# Mutating a minibinder against an archaeal ArsR-type protein

The starting design is a 94-residue minibinder that lays its third and fourth helices across strands, helices and loops of its target, an HTH arsR-type domain-containing protein from unclassified Candidatus Bathyarchaeota.

Starting design: DEERDFVDALQSRRFLRLFKRIARRYIREYAGDPEQAAYLRHFYDRADEIEREGVSERSARGFYAIMREARDEAGPGVRAFVREIFRAARRVAQ

Target: MSLEKDASLDEVLSCRGKTRILMLLSEARELNITEIAKNVGLNHSTINNHLTQLEKSGLITEKRFGRIRIYKYCEEDPRAQAIKNLIKVWNDQNNQKRM

In silico complex, binder last:
Amino acid sequence: MSLEKDASLDEVLSCRGKTRILMLLSEARELNITEIAKNVGLNHSTINNHLTQLEKSGLITEKRFGRIRIYKYCEEDPRAQAIKNLIKVWNDQNNQKRM
Amino acid sequence: DEERDFVDALQSRRFLRLFKRIARRYIREYAGDPEQAAYLRHFYDRADEIEREGVSERSARGFYAIMREARDEAGPGVRAFVREIFRAARRVAQ
């Protein structure tokens, strides 16, 4: 089954929820769905929708072990690498404020 | 305590090698249960990755959250594995 790898950048970053998930996973490398929901502060239905779209784009991968769902950031994908670098640059600039 | 011990232990190559050794033993023991063996291999692979690349504190805390969920929700082999890992991490913290 092919993933929807041709998703446009504006669809991937279309809302705060999806952007927050990408920021979280790019730093954490992988998290279970419960931890994602807690850190992003959204209900499970909304988180599920976002995770499904991000997985179809190929930027994250789901692994299932029974009822347990783990999401991993696809660092081998050049687009995922670029997003991670953008986040790092943004955070580094904010931390270098004044002085 | 338990989270701090585990997160700190992930900075130790000795602990990561022990982690992988324990995981291999459980993978062998549960070879007849593909779902549990796959879950144990996931943990092995993650520890191997950390040994090669290092781990940030946030990533280590995320790994703890995954391990904790496995202790509460997974099958008996995976649960036993996680308990043994957390015990080992506590010993390293001494």

On binder helix 3, Tyr39 and His42 cover target Phe65, while Arg46 and Glu49 pair with target Glu30 and Arg29, respectively. Helix 4 runs from Arg58, beside target Glu27, to Glu73, beside target Arg67. All structures and binding effects here are computed, not measured.

Each round mutates the current lead, initially the starting design. Residues belong to the binder unless marked as the target's.

## Round 1: Val35, Asn62 and Tyr66

Glu35 hydrogen-bonds to the backbone of target Gly66, Gly62 grazes target Glu30 and Leu31, and Ile66 rests on target Glu30, Leu31, Asn32 and Ile70. What happens with valine in place of Glu35, asparagine in place of Gly62 and tyrosine in place of Ile66?

The variant ranks far worse and cannot be placed confidently on the target. The larger side chains on helix 4 may crowd the interface, but no reliable contacts confirm this.

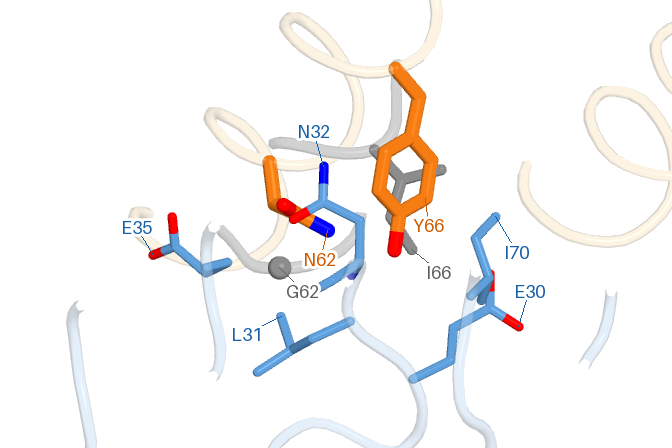
Tyrosine in place of Ile66 and asparagine in place of Gly62 (old gray, new orange), with target Glu30, Leu31, Asn32 and Ile70 (blue). The close-ups each come from a single predicted structure, whose polar contacts are dashed; only those that persist from model to model count as bonds in the text.

## Round 2: Pro53, Leu69 and Gln73

Glu53 has no lasting contact, Glu69 hydrogen-bonds to target Asn32, and Glu73 forms a salt bridge with target Arg67. How do proline, leucine and glutamine, respectively, fare in their places?

They are expected to hurt. Leu69 and Gln73 still touch target Ile68, but the hydrogen bond and salt bridge disappear, a likely cost. Proline may also strain helix 3.

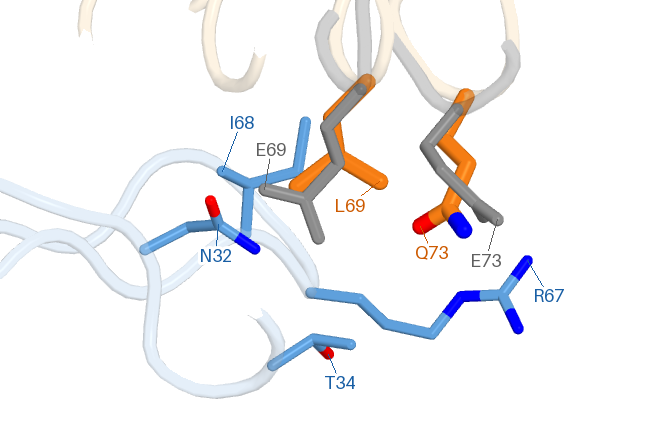
Leucine in place of Glu69 and glutamine in place of Glu73, with target Asn32, Arg67 and Ile68.

## Round 3: Ala35, Tyr42 and Ala59

Glu35 and Ser59 hydrogen-bond to the target backbone, while His42 bonds to target Glu30 and lies against target Phe65 and Ile70. What comes of alanine in place of both Glu35 and Ser59, with tyrosine in place of His42?

This is a better predicted binder and becomes the current lead. Tyr42 keeps histidine's contacts and adds packing against target Glu30 and Lys63. The larger ring may outweigh the lost backbone bonds, though the alanines, which favor helices, could also contribute.

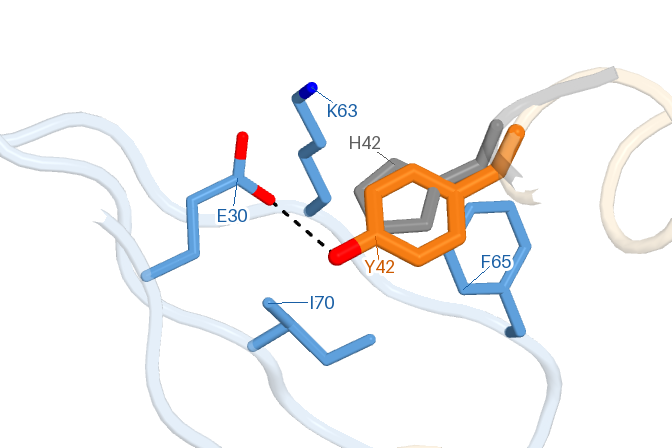
Tyrosine in place of His42, with target Glu30, Lys63, Phe65 and Ile70.

## Round 4: Met66 and Val73

Ile66 sits on the target's strands, and Glu73 leans on target Ile68. What about methionine in place of Ile66 and valine in place of Glu73?

The pair is predicted to diminish binding. Both positions keep their partners, so the contacts do not explain the loss.

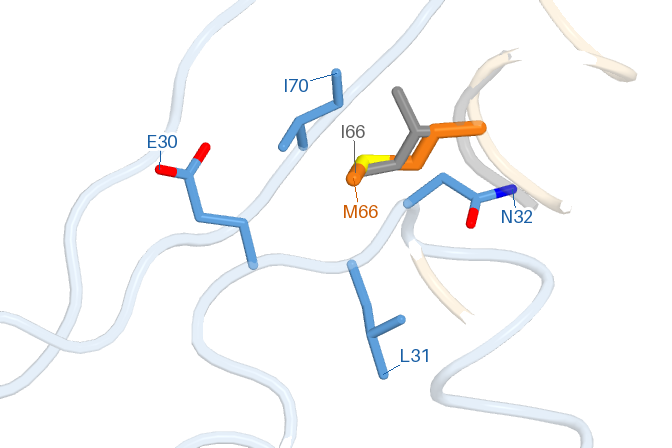
Methionine in place of Ile66, with target Glu30, Leu31, Asn32 and Ile70.

## Round 5: Lys42 and Gly65

Tyr42 spans target Glu30, Lys63, Phe65 and Ile70, and Ala65 touches target Glu35. What follows from lysine in place of Tyr42 and glycine in place of Ala65?

A much weaker binder is expected. Lys42 retains only the packing against target Phe65 and brings a positive charge near target Lys63, while Arg46 loses its salt bridge. Gly65 gains a backbone hydrogen bond to target Asn32, apparently too little compensation.

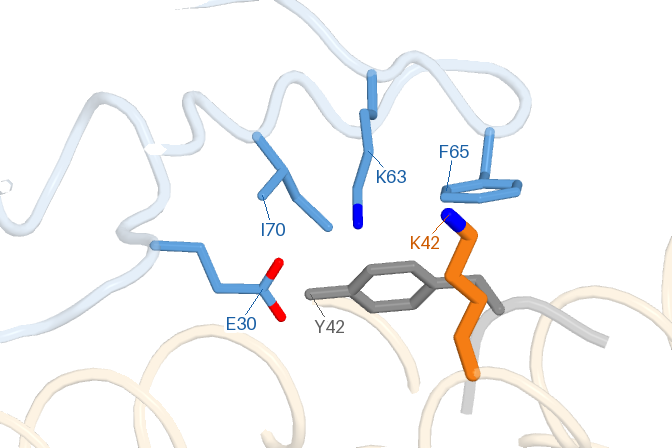
Lysine in place of Tyr42, with target Glu30, Lys63, Phe65 and Ile70.

## Round 6: Val38 and Trp53

Ala38 just reaches target Phe65, and in the current lead Glu53 forms a salt bridge with target Arg29. How does the design respond to valine in place of Ala38 and tryptophan in place of Glu53?

It ranks far worse. Val38 settles against target Phe65, but Trp53 finds no stable partner, and Tyr42 loses touch with target Lys63. Trading a charge pair for an unused hydrophobic ring is a plausible cause.

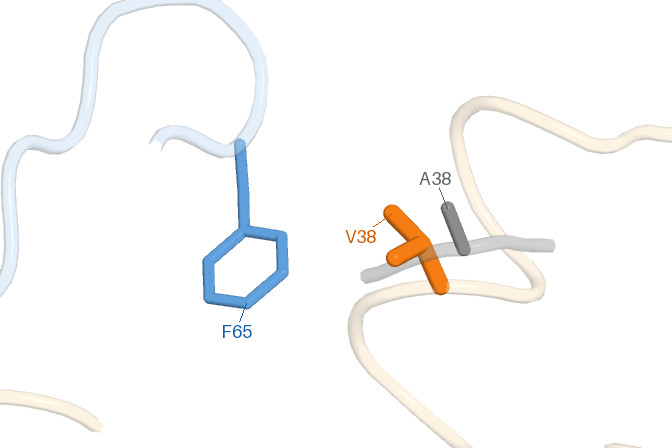
Valine in place of Ala38, with target Phe65.

## Round 7: Met39 and Gln59

Tyr39 lies on target Phe65 and Ile68, and Ala59 on target Ala28. What is the effect of methionine in place of Tyr39 and glutamine in place of Ala59?

Together they are predicted to boost binding, and both join the current lead. Met39 keeps tyrosine's partners, Gln59 extends to target Arg29, and Arg46 gains packing against target Glu30. Methionine's flexibility or glutamine's reach could be responsible.

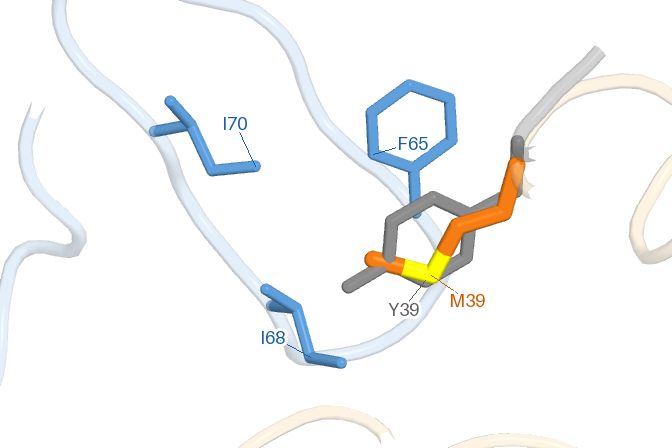
Methionine in place of Tyr39, with target Phe65, Ile68 and Ile70.

## Round 8: Trp39, Gln65 and Pro69

Met39 touches target Phe65 and Ile68, Ala65 meets target Glu35, and Glu69 now hydrogen-bonds to target Asn32 and Thr34. What if tryptophan, glutamine and proline take their respective places?

The result is a poorer predicted binder. Trp39 adds target Ile70 and Gln65 makes a backbone hydrogen bond to target Asn32, but Pro69 hardly reaches the target. Proline forfeits glutamate's hydrogen bonds and probably distorts helix 4.

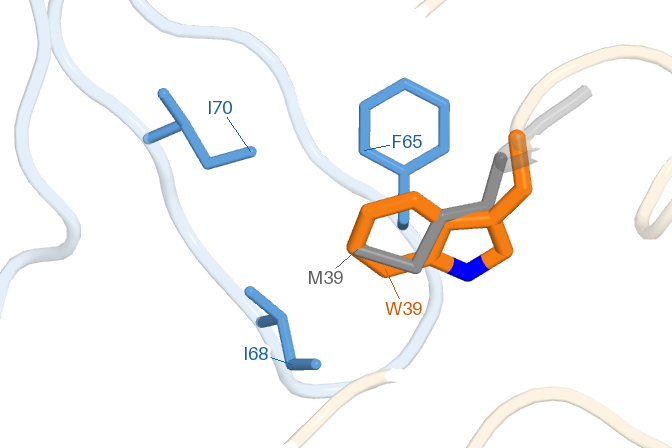
Tryptophan in place of Met39, with target Phe65, Ile68 and Ile70.

## Round 9: Ser38, Met58 and His62

Ala38 and Gly62 only brush the target, while Arg58 rests on target Glu27 and Ala28. What results from serine in place of Ala38, methionine in place of Arg58 and histidine in place of Gly62?

This combination ranks worse. Ser38 stays marginal, Met58 loses target Ala28, and His62 presses against target Ala28 and Leu31. A ring may hinder the close approach that glycine allows.

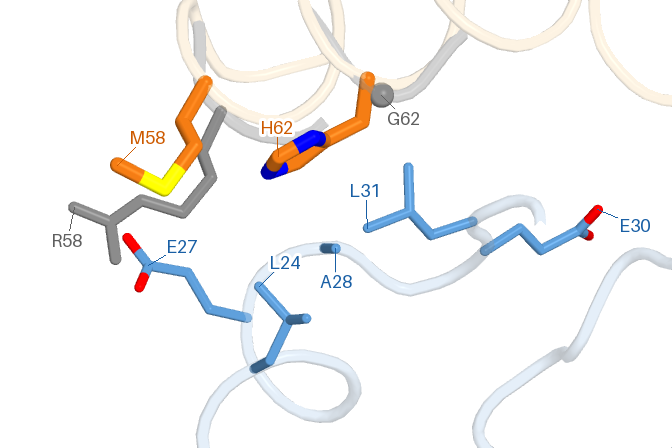
Methionine in place of Arg58 and histidine in place of Gly62, with target Glu27, Ala28 and Leu31.

## Round 10: Lys49 and Leu58

Glu49 pairs with target Arg29 but lies near the like-charged target Glu30; Arg58 contacts target Glu27 and Ala28. What happens with lysine in place of Glu49 and leucine in place of Arg58?

Predicted binding is about the same, and the current lead stays. Leu58 preserves the packing, while Lys49 trades the salt bridge for a like-charge encounter with target Arg29. Glutamate's mix of attraction and repulsion may have been worth little.

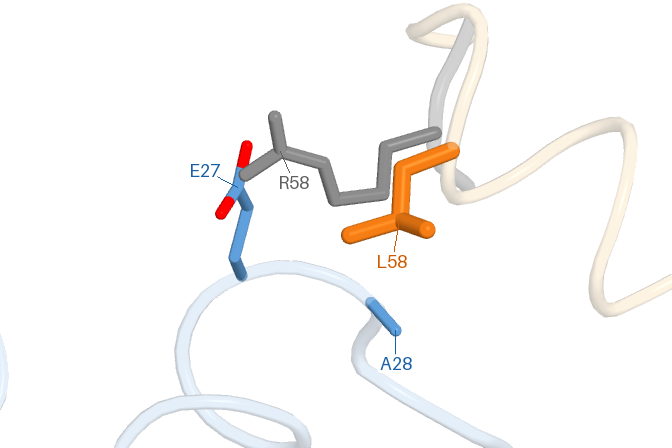
Leucine in place of Arg58, with target Glu27 and Ala28.

## Round 11: Phe62 and Tyr69

Gly62 skims target Glu30 and Leu31, and Glu69 bonds to target Asn32 and Thr34. How do phenylalanine in place of Gly62 and tyrosine in place of Glu69 fare?

They are expected to hurt badly. Phe62 reaches target Leu24, Ala28 and Leu31, but Tyr69 packs without hydrogen bonds, and Arg46 separates from target Glu30. The added bulk seems to come at the expense of polar contacts.

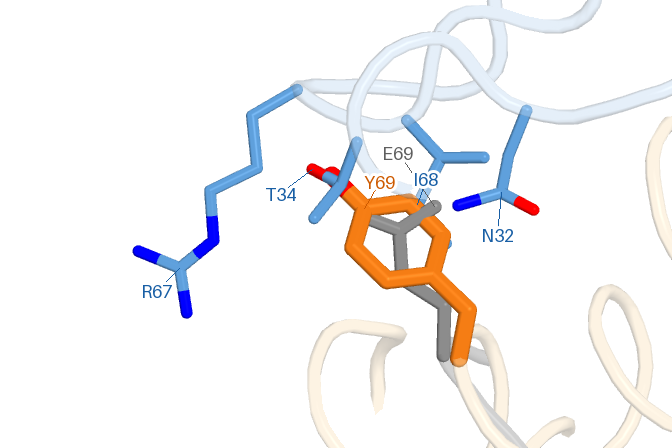
Tyrosine in place of Glu69, with target Asn32, Thr34 and Ile68.

## Round 12: Phe59, Lys65 and Phe69

Gln59 touches target Ala28 and Arg29, Ala65 meets target Glu35, and Glu69 bonds to target Asn32 and Thr34. What about phenylalanine in place of both Gln59 and Glu69, with lysine in place of Ala65?

This is a far poorer predicted binder. Lys65 forms a salt bridge with target Glu35 but approaches target Lys38. Phe59 loses target Ala28, and Phe69 keeps only target Ile68, so missing hydrogen bonds are again a suspect.

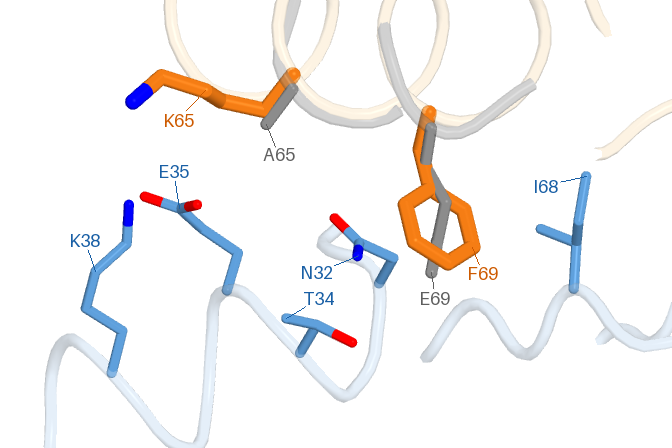
Phenylalanine in place of Glu69 and lysine in place of Ala65, with target Asn32, Glu35, Lys38 and Ile68.

## Round 13: Val39, Ser65 and Pro74

Met39 covers target Phe65 and Ile68, Ala65 touches target Glu35, and Ala74, in a loop, grazes target Ile68. What do valine, serine and proline do in their respective places?

The variant is expected to be a weaker binder. Ser65 gains hydrogen bonds to target Asn32 and Glu35, and Pro74 meets target Arg67. However, the shorter Val39 misses target Ile68 and Glu73 loses its salt bridge, which may outweigh those gains.

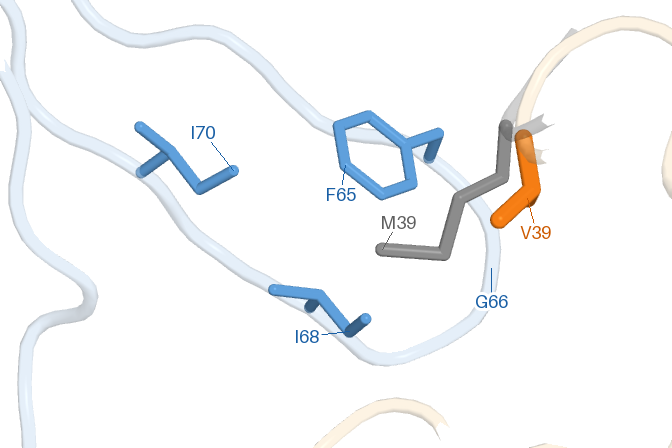
Valine in place of Met39, with target Phe65, Ile68 and Ile70.

## Round 14: Phe39 and Glu59

Met39 lies against target Phe65 and Ile68, and Gln59 against target Ala28 and Arg29. What follows from phenylalanine in place of Met39 and glutamate in place of Gln59?

The design ranks about level with the current lead, which is kept. Both positions hold their partners, and Phe39 adds target Ile70. Preserving hydrophobic reach at 39 and side-chain shape at 59 appears sufficient.

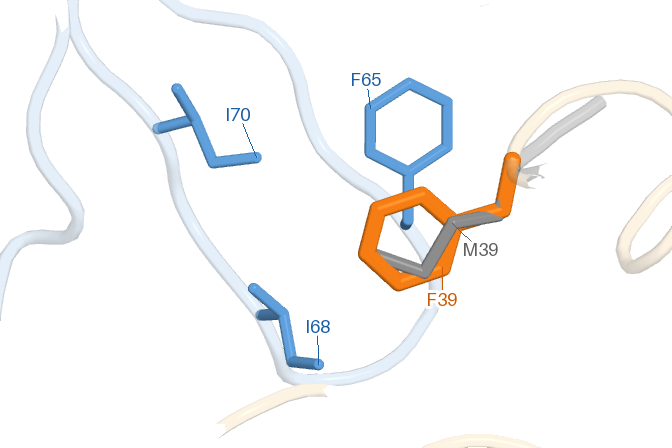
Phenylalanine in place of Met39, with target Phe65, Ile68 and Ile70.

## Round 15: Val38 and Phe58

Ala38 brushes target Phe65, and Arg58 leans on target Glu27 and Ala28. What comes of valine in place of Ala38 and phenylalanine in place of Arg58?

Little change in binding is predicted, and neither is adopted. Val38 contacts target Phe65 and Phe58 adds target Leu24, to no evident benefit. Valine's tolerance here suggests that the mutation at 53 drove the loss in round 6.

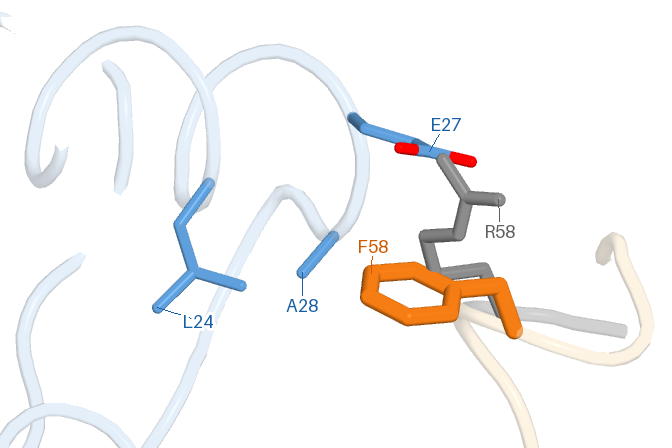
Phenylalanine in place of Arg58, with target Leu24, Glu27 and Ala28.

## Round 16: Asn46 and Phe69

Arg46 forms a salt bridge with target Glu30, and Glu69 bonds to target Asn32 and Thr34. What is the effect of asparagine in place of Arg46 and phenylalanine in place of Glu69?

These mutations are predicted to diminish binding sharply. Asn46 scarcely reaches target Glu30, and Phe69 covers target Asn32, Thr34 and Ile68 without hydrogen bonding. Removing a polar anchor from each helix probably explains the drop.

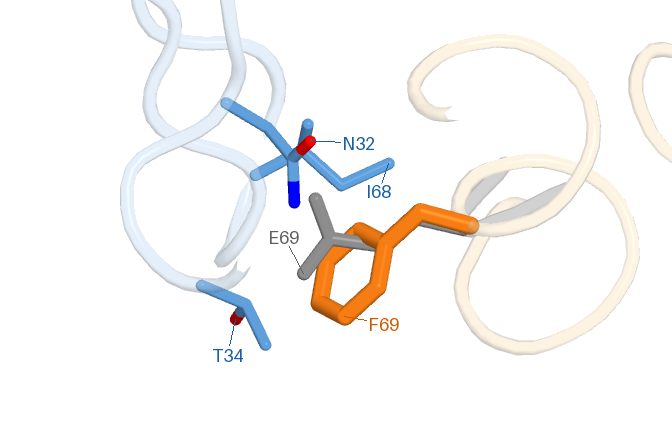
Phenylalanine in place of Glu69, with target Asn32, Thr34 and Ile68.

## Round 17: Val42 and Leu59

Tyr42 bonds to target Glu30 and rests on target Lys63, Phe65 and Ile70; Gln59 meets target Ala28 and Arg29. How do valine in place of Tyr42 and leucine in place of Gln59 compare?

They make a much poorer predicted binder. Val42 retains only target Phe65, and Leu59 makes just glancing contact. Valine is probably too short to cover the surface that the ring spanned.

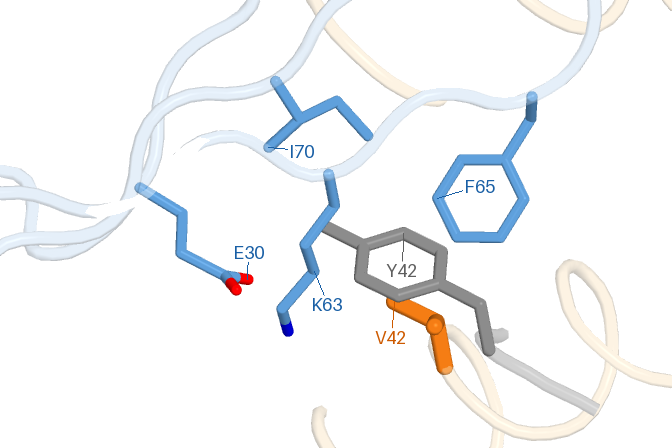
Valine in place of Tyr42, with target Glu30, Lys63, Phe65 and Ile70.

## Round 18: Phe42, Gln49 and Phe65

Tyr42 hydrogen-bonds to target Glu30, Glu49 pairs with target Arg29, and Ala65 touches target Glu35. What happens with phenylalanine in place of both Tyr42 and Ala65, and glutamine in place of Glu49?

The ranking hardly moves, so the current lead stands. Phe42 keeps the ring's packing without the hydrogen bond, Gln49 nearly loses target Arg29, and the binder's Phe65 rests on target Glu35. The ring at 42 thus seems to matter more than its hydroxyl.

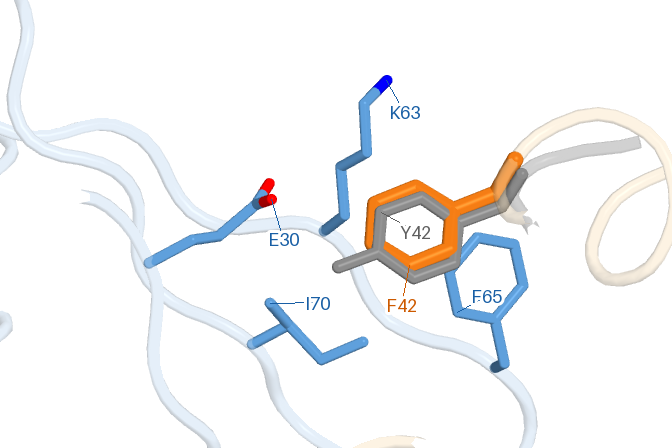
Phenylalanine in place of Tyr42, with target Glu30, Lys63, Phe65 and Ile70.

## The final design: Ala35, Met39, Tyr42 and Gln59

The best design comes from round 7 and ranks far better than the start, with a confidently predicted interface. It carries alanine in place of Glu35, methionine in place of Tyr39, tyrosine in place of His42 and glutamine in place of Ser59.

Final design: DEERDFVDALQSRRFLRLFKRIARRYIREYAGDPAQAAMLRYFYDRADEIEREGVSERQARGFYAIMREARDEAGPGVRAFVREIFRAARRVAQ

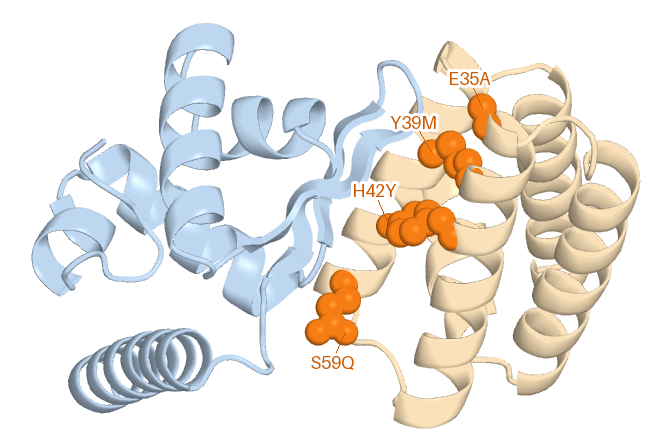
The final complex, with the target pale blue, the binder pale orange and side chains that differ from the start as orange spheres.

## What this target wants from a binder

On helix 3, the predictions favor tyrosine or phenylalanine at 42, spanning target Lys63, Phe65 and Ile70, and methionine or phenylalanine at 39, reaching target Phe65 and Ile68. They also favor keeping Arg46 and Glu53 opposite target Glu30 and Arg29.

On helix 4, they favor glutamine or glutamate at 59, glycine at 62, isoleucine at 66, Glu69 bonded to target Asn32 and Thr34, and Glu73 beside target Arg67. Positions 49 and 58 appear more forgiving.

Because mutations came in groups, these preferences are inferences. The poorer predicted binders argue against losing the ring at 42, adding bulk at 62, putting proline within the helices, or trading the hydrogen bonds at 69 for hydrophobic packing.